Student: The target is prephenate dehydratase from Clostridia: MKGIAYLGPRGTYSHEAATIWGQRAGQDSFLACPDLPGVLAAVLQGQAAAAILPVENSIEGAVNLTLDLVLENPELQVIGEVVLPVHHCLISRAGDLATIREVWSHPQALAQCRHYLAQNLPGVITRPATSTAAAADQARQQPYLAAIASNFAAEVYQLPVLAAGIEDYPDNKTRFWVLGRENLHLPGPYKTSLVVAAVANRPGSLYAILKDFAAAGINLTRIESRPTKQELGEYLFFIDCEGRATEPPLREVLVGLKAKTSLLSILGSYARDGGGTSGQ

The starting minibinder is: MSDLELIREMDISLIISGRLDLEDRELTFWKRDGSRIVVVVDDDGAALVELFDEYGDVVRSDKIKVTMSEVVYAIAEVFDIVQELRERQ

Folding the sequences together gives this model.
């Protein structure tokens, strides 16, 4: 029995991403894990076929622990991605906003809804929770309590949605990597995720790397930096580009990059997350 | 405005990471103090540049003229400058 491991509890955005991947991969078994190392360990130990890990968020940036875990475990590949819009809902058993005494959520979700709360629930007490899903579970138990969580969490915990889209800035997304041992060879255009350390060299080292991709006609789709604290003066750059690492012209570019980088790691080639694939 | 002068007015020495998403046409720089700079470029070379403080409030918002080509080179240029500043002291 192969399943999909995700960062729990039930109703998290990671759970939602796991269900989306499961539909694409033909897998309907899910394993909630208590932390990110545990999510990856489930695949390494054979308890799951894939691990869903958040890798970046458009407001909060990179999930550095995910990046570390991926780099430390090269026997696993990035075999897919899920890009999930983060939309917050006010969910509660209360019949009306005026009866809500407390709003619970993860501190980040509370911060992202601060203007809504000030305008529509002035004076309400906010309480931090360990996750938006944990807050939803609390709101299920107490009718004067509301949670800020996803619509998916509202469905999981069978709670009414009193207001949708209450986030202050609506363009928030979380990108998840799917890690596994075997590529599913899903249809669609492919992309490759890789990491380079731009040499502890003078100015222009990143530009030289980007120029090689451009010279080969390879489209980049994402560039993200992560500084190191090492005295080597290196930055890690996570690069997504079109194509498969084993096929020209990308294969030849990657060979040439080895001479220009102190680290080059190919994380995986996988089918891009297409917006139209959800249209059953 | 017509150029990237707004980026110069930002204290780029605090930048710790950046992300260019070419599909969303969005450039983000995260700063050590918890603030961030977000540039969203439309197809006509106009961009909205917003500076968010550490609490997520927009504290500055400007429209500039910029191409995606200029944005791609800006991320490389910013990290070259940041690296130079760190090497000096």
């Amino acid at each position: 029995m192969k399943g999909i491991a995700y960062l729990g509890p039930r109703g998290t955005y990671s759970h939602e991403a796991a269900t989306i991947w499961g539909q694409r991969a033909g897998q309907d078994s899910f394993l909630a894990c208590p932390d990110l190392p545990g999510v990856l360990a489930a695949v390494l130990q054979g308890q799951a076929a894939a691990a869903i890990l958040p890798v970046e968020n458009s407001i909060e940036g990179a999930v550095n622990l995910t990046l570390d875990l991926v780099l430390e475990n090269p026997e696993l590949q990035v075999i897919g991605e899920v890009v999930l819009p983060v939309h917050h809902c006010l969910i509660s058993r209360a019949g009306d906003l005026a009866t809500i005494r407390e709003v619970w959520s993860h501190p980040q979700a509370l911060a992202q809804c601060r203007h809504y709360l000030a305008q529509n629930l002035p004076g309400v007490i906010t309480r931090p929770a360990t996750s938006t899903a944990a807050a939803a579970d609390q709101a299920r138990q107490q009718p004067y309590l509301a949670a800020i969580a996803s619509n998916f969490a509202a469905e999981v915990y069978q709670l009414p949605v009193l207001a949708a889209g209450i986030e202050d800035y609506p363009d928030n997304k979380t990108r998840f990597w799917v890690l596994g041992r075997e590529n599913l060879h899903l249809p669609g255009p492919y992309k490759t995720s890789l990491v380079v350390a731009a040499v502890a060299n003078r100015p222009g080292s990143l530009y030289a790397i980007l120029k090689d991709f451009a010279a080969a006609g390879i489209n980049l789709t994402r560039i993200e930096s992560r500084p190191t604290k090492q005295e080597l003066g290196e930055y890690l750059f996570f690069i997504d580009c079109e194509g498969r690492a084993t096929e020209p012209p990308l294969r030849e570019v990657l060979v040439g990059l080895k001479a220009k980088t102190s680290l080059l790691s190919i994380l995986g080639s996988y089918a891009r997350d297409g917006g139209g694939t959800s249209g059953q | 405005m017509s150029d990237l002068e707004l980026i110069r007015e930002m204290d780029i020495s605090l930048i710790i990471s950046g992300r260019l998403d070419l599909e969303d046409r969005e450039l983000t720089f995260w700063k050590r103090d918890g603030s961030r700079i977000v540039v969203v470029v439309d197809d006509d070379g106009a961009a909205l540049v917003e500076l968010f403080d550490e609490y997520g409030d927009v504290v500055r918002s400007d429209k500039i003229k910029v191409t995606m080509s200029e944005v791609v080179y800006a991320i490389a240029e910013v990290f070259d400058i940041v690296q130079e500043l760190r090497e000096r002291q």

Tutor: All structures and binding changes here are computed predictions, not laboratory measurements.

Student: How does I16L+Q83F fare? The binder's I16, in strand 1, grazes target P227 and Y235, while Q83, in helix 2, hydrogen-bonds to the target backbone at N201 and G233.

Tutor: It scores above the start and becomes the baseline for further edits. L16 rests against target P227, and its backbone hydrogen-bonds to Y235. F83 lies against target N201, R202, P203 and F237. Closer packing may help, but neither edit can be credited alone.

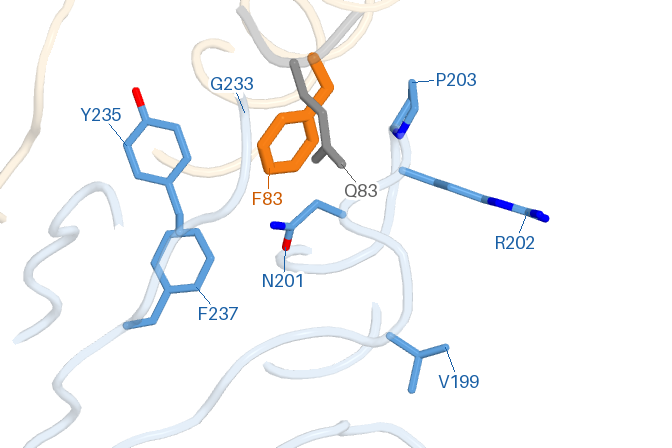
Q83F beside target N201, P203 and F237, with the old side chain gray, the new one orange and target residues blue. Each close-up shows one of several predicted models, with close polar atoms joined by dashes; a bond that most other predictions lack is treated as absent in the text.

Student: What about L22D+K63R? Loop residue L22 touches target L220 and T221, pairing backbones with T221. K63, in strand 5, has no steady partner.

Tutor: The modelled interaction gets much weaker, and the binder cannot be placed reliably, so the baseline stays. Putting a charge where leucine packs is the likelier cause, though it is not isolated.

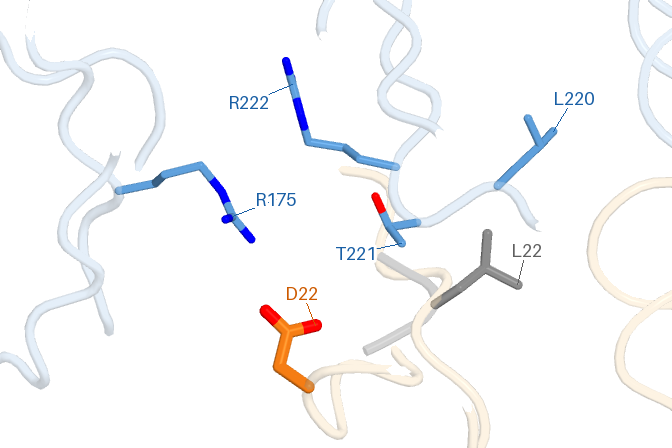
L22D overlaid on the baseline pose, near target L220 and T221.

Student: D24L replaces a loop aspartate that forms a salt bridge with target K173. What happens?

Tutor: It scores level with the baseline and is not kept. L24 only brushes K173, and binder F52 loses contact with target Y169. That salt bridge appears dispensable.

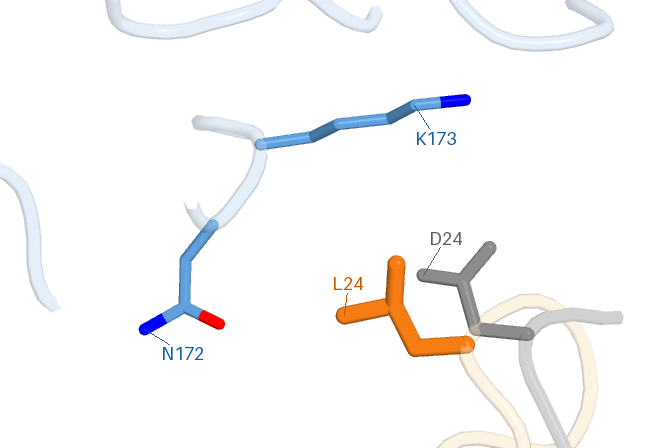
D24L beside target N172 and K173.

Student: And D21Y+V82F? D21, in strand 1, forms a salt bridge with target R175 near the like-charged E56. V82, in helix 2, touches target Y235.

Tutor: The predicted effect is strongly negative, with no dependable binding pose, and both edits are dropped. Lost charge pairing or crowding by either ring could be responsible.

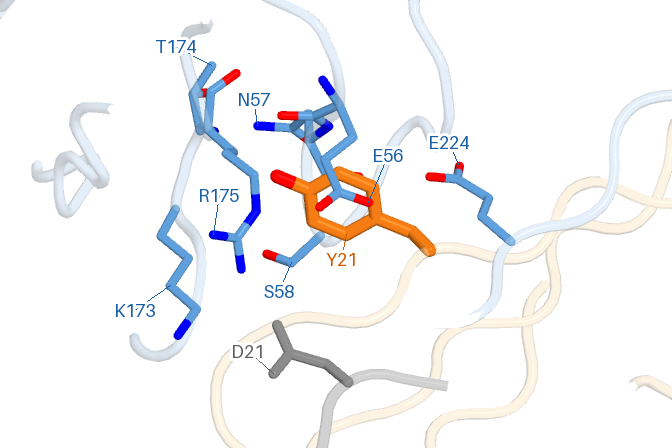
D21Y overlaid on the baseline pose, near target E56 and R175.

Student: What does A76I do? This helix 2 alanine sits against target L206 and Y207.

Tutor: It outperforms the baseline in silico and is carried forward. I76 contacts target Y207 and L210, although binder Y73 loses its contact with Y207. The larger aliphatic side chain probably fills this hydrophobic patch more fully.

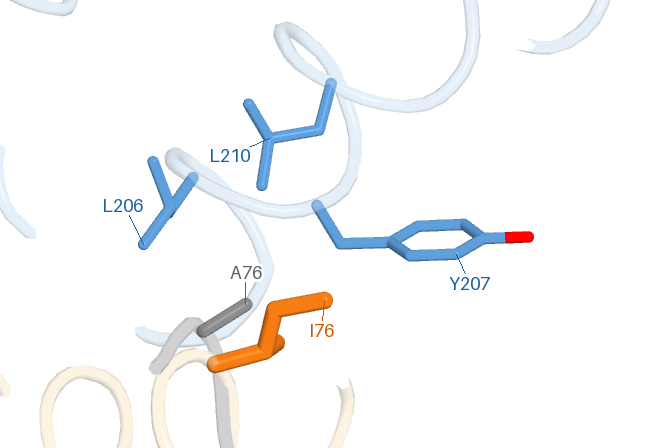
A76I with target L206, Y207 and L210.

Student: How about L22H+E23T in the loop? L22 meets target L220 and T221, while E23 touches T221 and forms a salt bridge with target R272.

Tutor: This variant scores far below the baseline and is discarded. Its placement is too uncertain to assign contacts. Both polar replacements of L22 accompany large losses, suggesting a need for hydrophobic packing, but each comes with another edit.

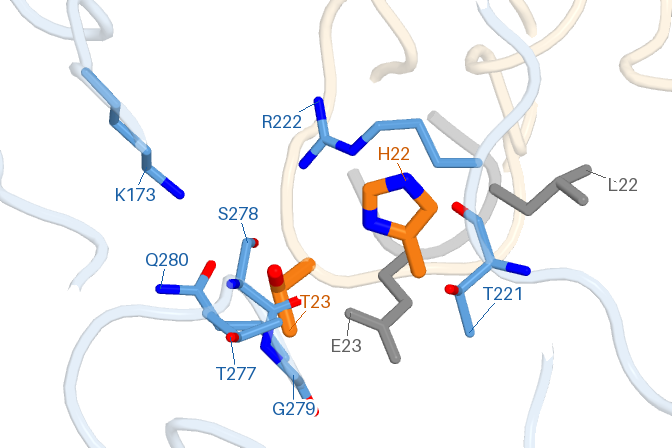
L22H+E23T overlaid on the baseline pose, near target T221 and R222.

Student: F79, in helix 2, lies against target S225, Y235 and F237. What follows from F79N?

Tutor: A much weaker modelled interaction, with no trustworthy pose, so F79 stays. This edit stands alone, and small, polar asparagine presumably cannot replace a ring nestled among the target's aromatics.

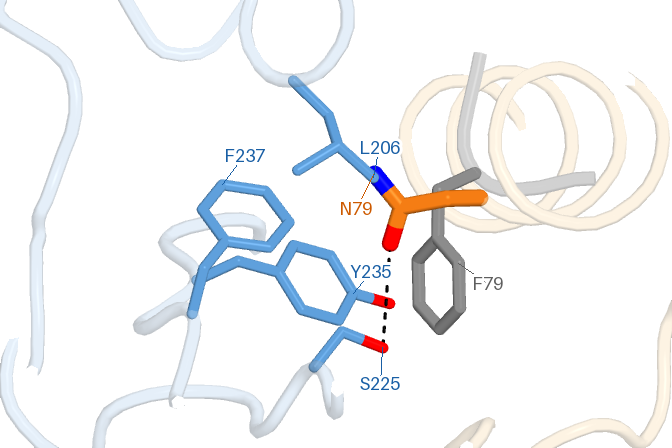
F79N with target S225, Y235 and F237.

Student: What of R19A+E23D? R19, in strand 1, pairs with target E56, touches S58 and E224, and sits near the like-charged R222. E23 meets target T221 and R272.

Tutor: The predicted effect is neutral, leaving the baseline in place. A19 retains only the E224 contact, D23 keeps glutamate's partners, and binder R86 gains contact with target Y235. Relief from repulsion may offset the lost salt bridge.

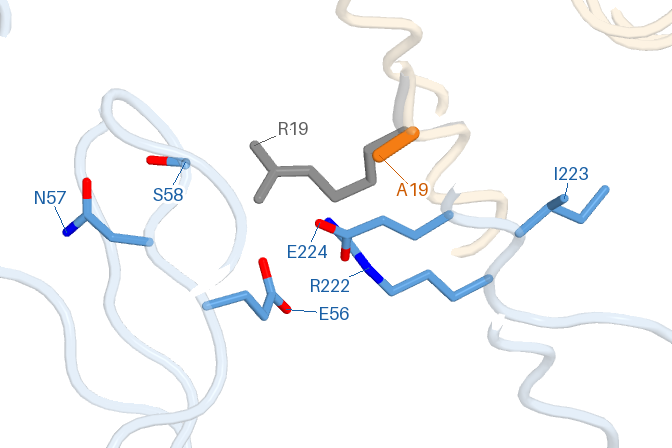
R19A near target E56, R222 and E224.

Student: And G56N+I75F? Loop residue G56 skims target Y169, and I75, in helix 2, just reaches target L206 and I223.

Tutor: The modelled interaction gets stronger, and both edits join the baseline. F75 packs against L206 and I223, while N56 only grazes target I59 and Y169. Binder R86 also gains a salt bridge with target E231. The ring filling spare room is a plausible explanation, though the edits are not separated.

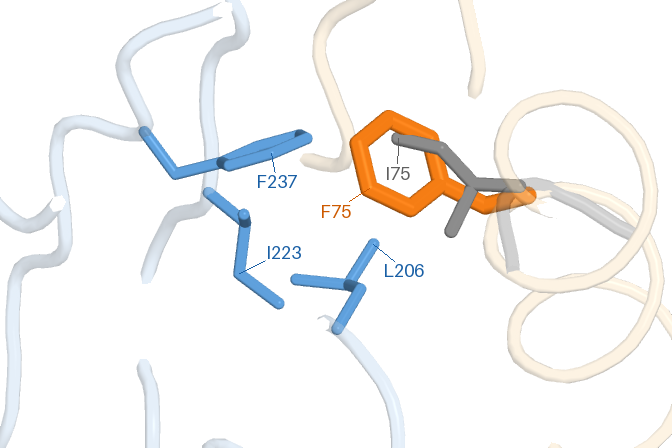
I75F with target L206, I223 and F237.

Student: D3L+F83Q restores the glutamine in helix 2, where F83 touches target N201, R202, P203 and F237. D3, in helix 1, makes no lasting contact. How does it compare?

Tutor: The predicted effect is positive, making this the baseline. L3 has no steady partner either, and Q83 touches target N201 and hydrogen-bonds to its backbone. Binder W30 and I76 gain contacts with target E60 and L206, respectively. Binder I15 loses its hydrogen bond to target Y235, and R86 its salt bridge. These contacts do not clearly explain the gain, which cautions against crediting F83 earlier.

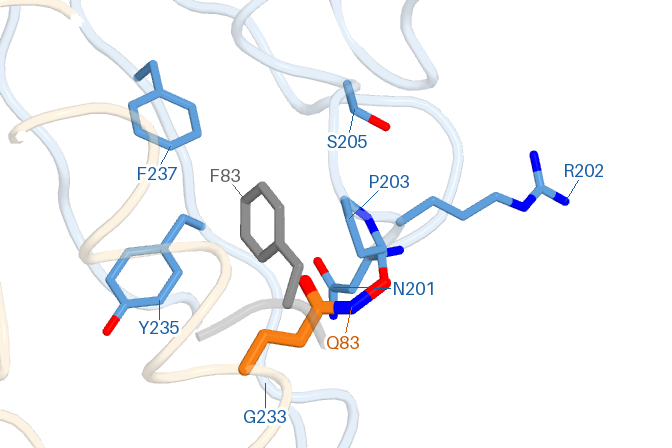
F83Q near target N201, P203 and F237.

Student: What about E23D+R60S? Loop residue E23 contacts target T221 and R272, close to the like-charged E242. R60, in strand 5, has no stable target contact.

Tutor: The prediction hardly moves, and neither edit is kept. D23 holds on to T221 and R272, and binder Q83 adds a hydrogen bond to target N201. Either acid seems to suit this position.

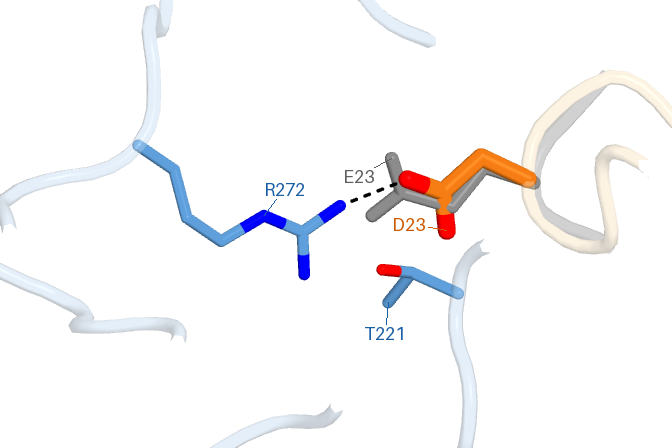
E23D with target T221 and R272.

Student: And R19M alone? That strand 1 arginine still pairs with target E56, beside E224 and R222.

Tutor: It scores about the same, so R19 remains. M19 rests on target R222 and E224, and binder Q83 gains a hydrogen bond to the backbone of target G233. As with alanine, the positive charge looks unnecessary.

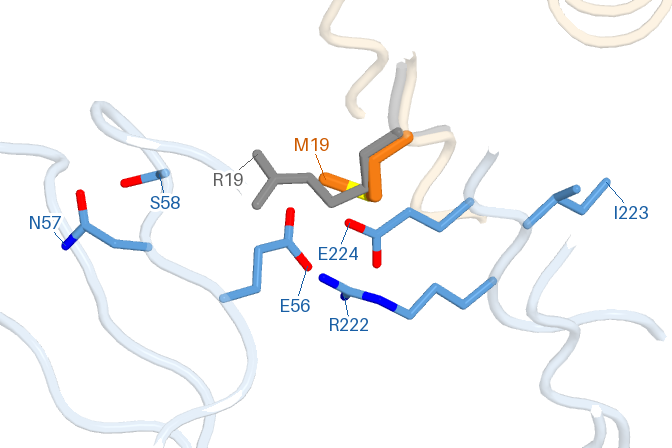
R19M near target E56, R222 and E224.

Student: How does R36F+I76Y do? R36, in strand 3, touches target I59, and I76, in helix 2, covers target L206, Y207 and L210.

Tutor: It underperforms in silico and is set aside. F36 finds no steady partner, and Y76 keeps L206 and Y207 but loses L210. The salt bridge from binder R19 to target E56 disappears, as does the hydrogen bond from binder D57 to target H115. Tyrosine may fit the patch less well than isoleucine, but either edit could be responsible.

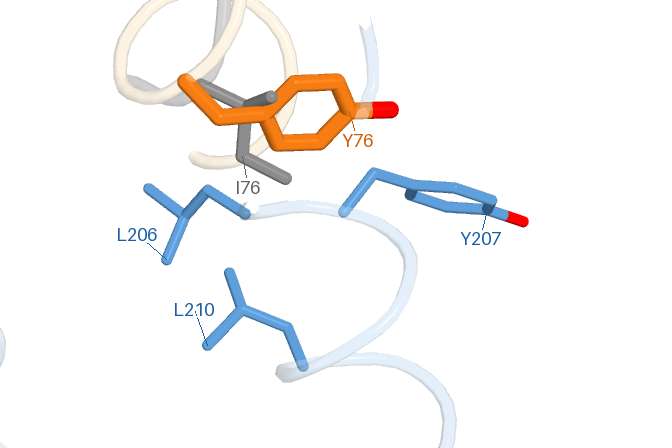
I76Y with target L206, Y207 and L210.

Student: What about F79Y+D80N in helix 2? F79 contacts target S225, Y235 and F237, while D80 touches target P203 and hydrogen-bonds to the backbone of G204.

Tutor: The modelled interaction is essentially unchanged, and the baseline stands. Both new residues preserve those contacts, and Y79 adds a hydrogen bond to S225. The ring at 79 and the hydrogen bond at 80 probably matter more than a hydroxyl or a charge.

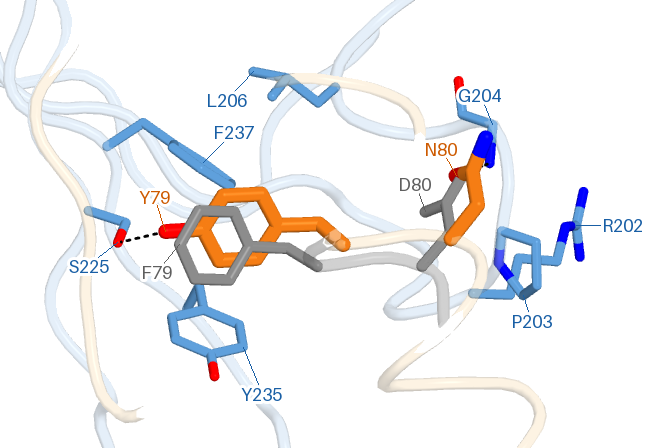
F79Y+D80N near target P203, G204, S225, Y235 and F237.

Student: Which design ranks highest overall?

Tutor: The one carrying D3L+I16L+G56N+I75F+A76I, which scores far above the start and has a confidently predicted interface: MSLLELIREMDISLILSGRLDLEDRELTFWKRDGSRIVVVVDDDGAALVELFDEYNDVVRSDKIKVTMSEVVYAFIEVFDIVQELRERQ

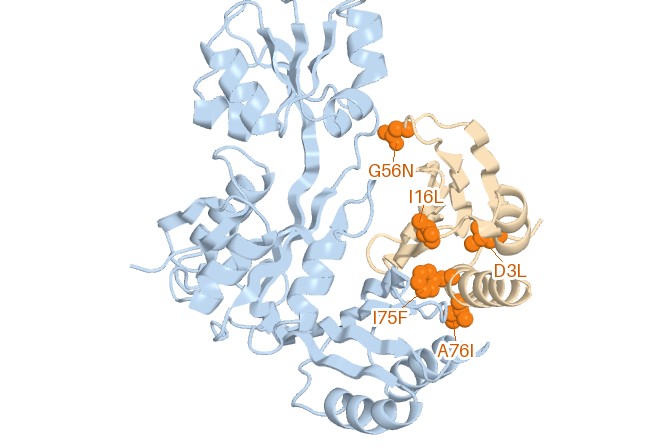
The whole final complex, with the target pale blue, the binder pale orange and side chains differing from the start as orange spheres.

Student: So what does this target want from a binder?

Tutor: The predictions favor a strand and adjoining loop that pair backbones with the target, joining binder G18, L20 and L22 to target S225, I223 and T221. Alongside, they favor a hydrophobic face on helix 2: isoleucine at 76 against target L206, Y207 and L210, an aromatic ring at 79 against target Y235 and F237, and probably phenylalanine at 75 against target L206 and I223.

Charge seems optional at binder positions 19, 24 and 80, and either acid serves at 23. The clearest thing to avoid is a small polar residue at 79. Paired edits also argue, less directly, against polar residues at 22 and against introducing bulky rings at 21 and 82, or at 36 and 76.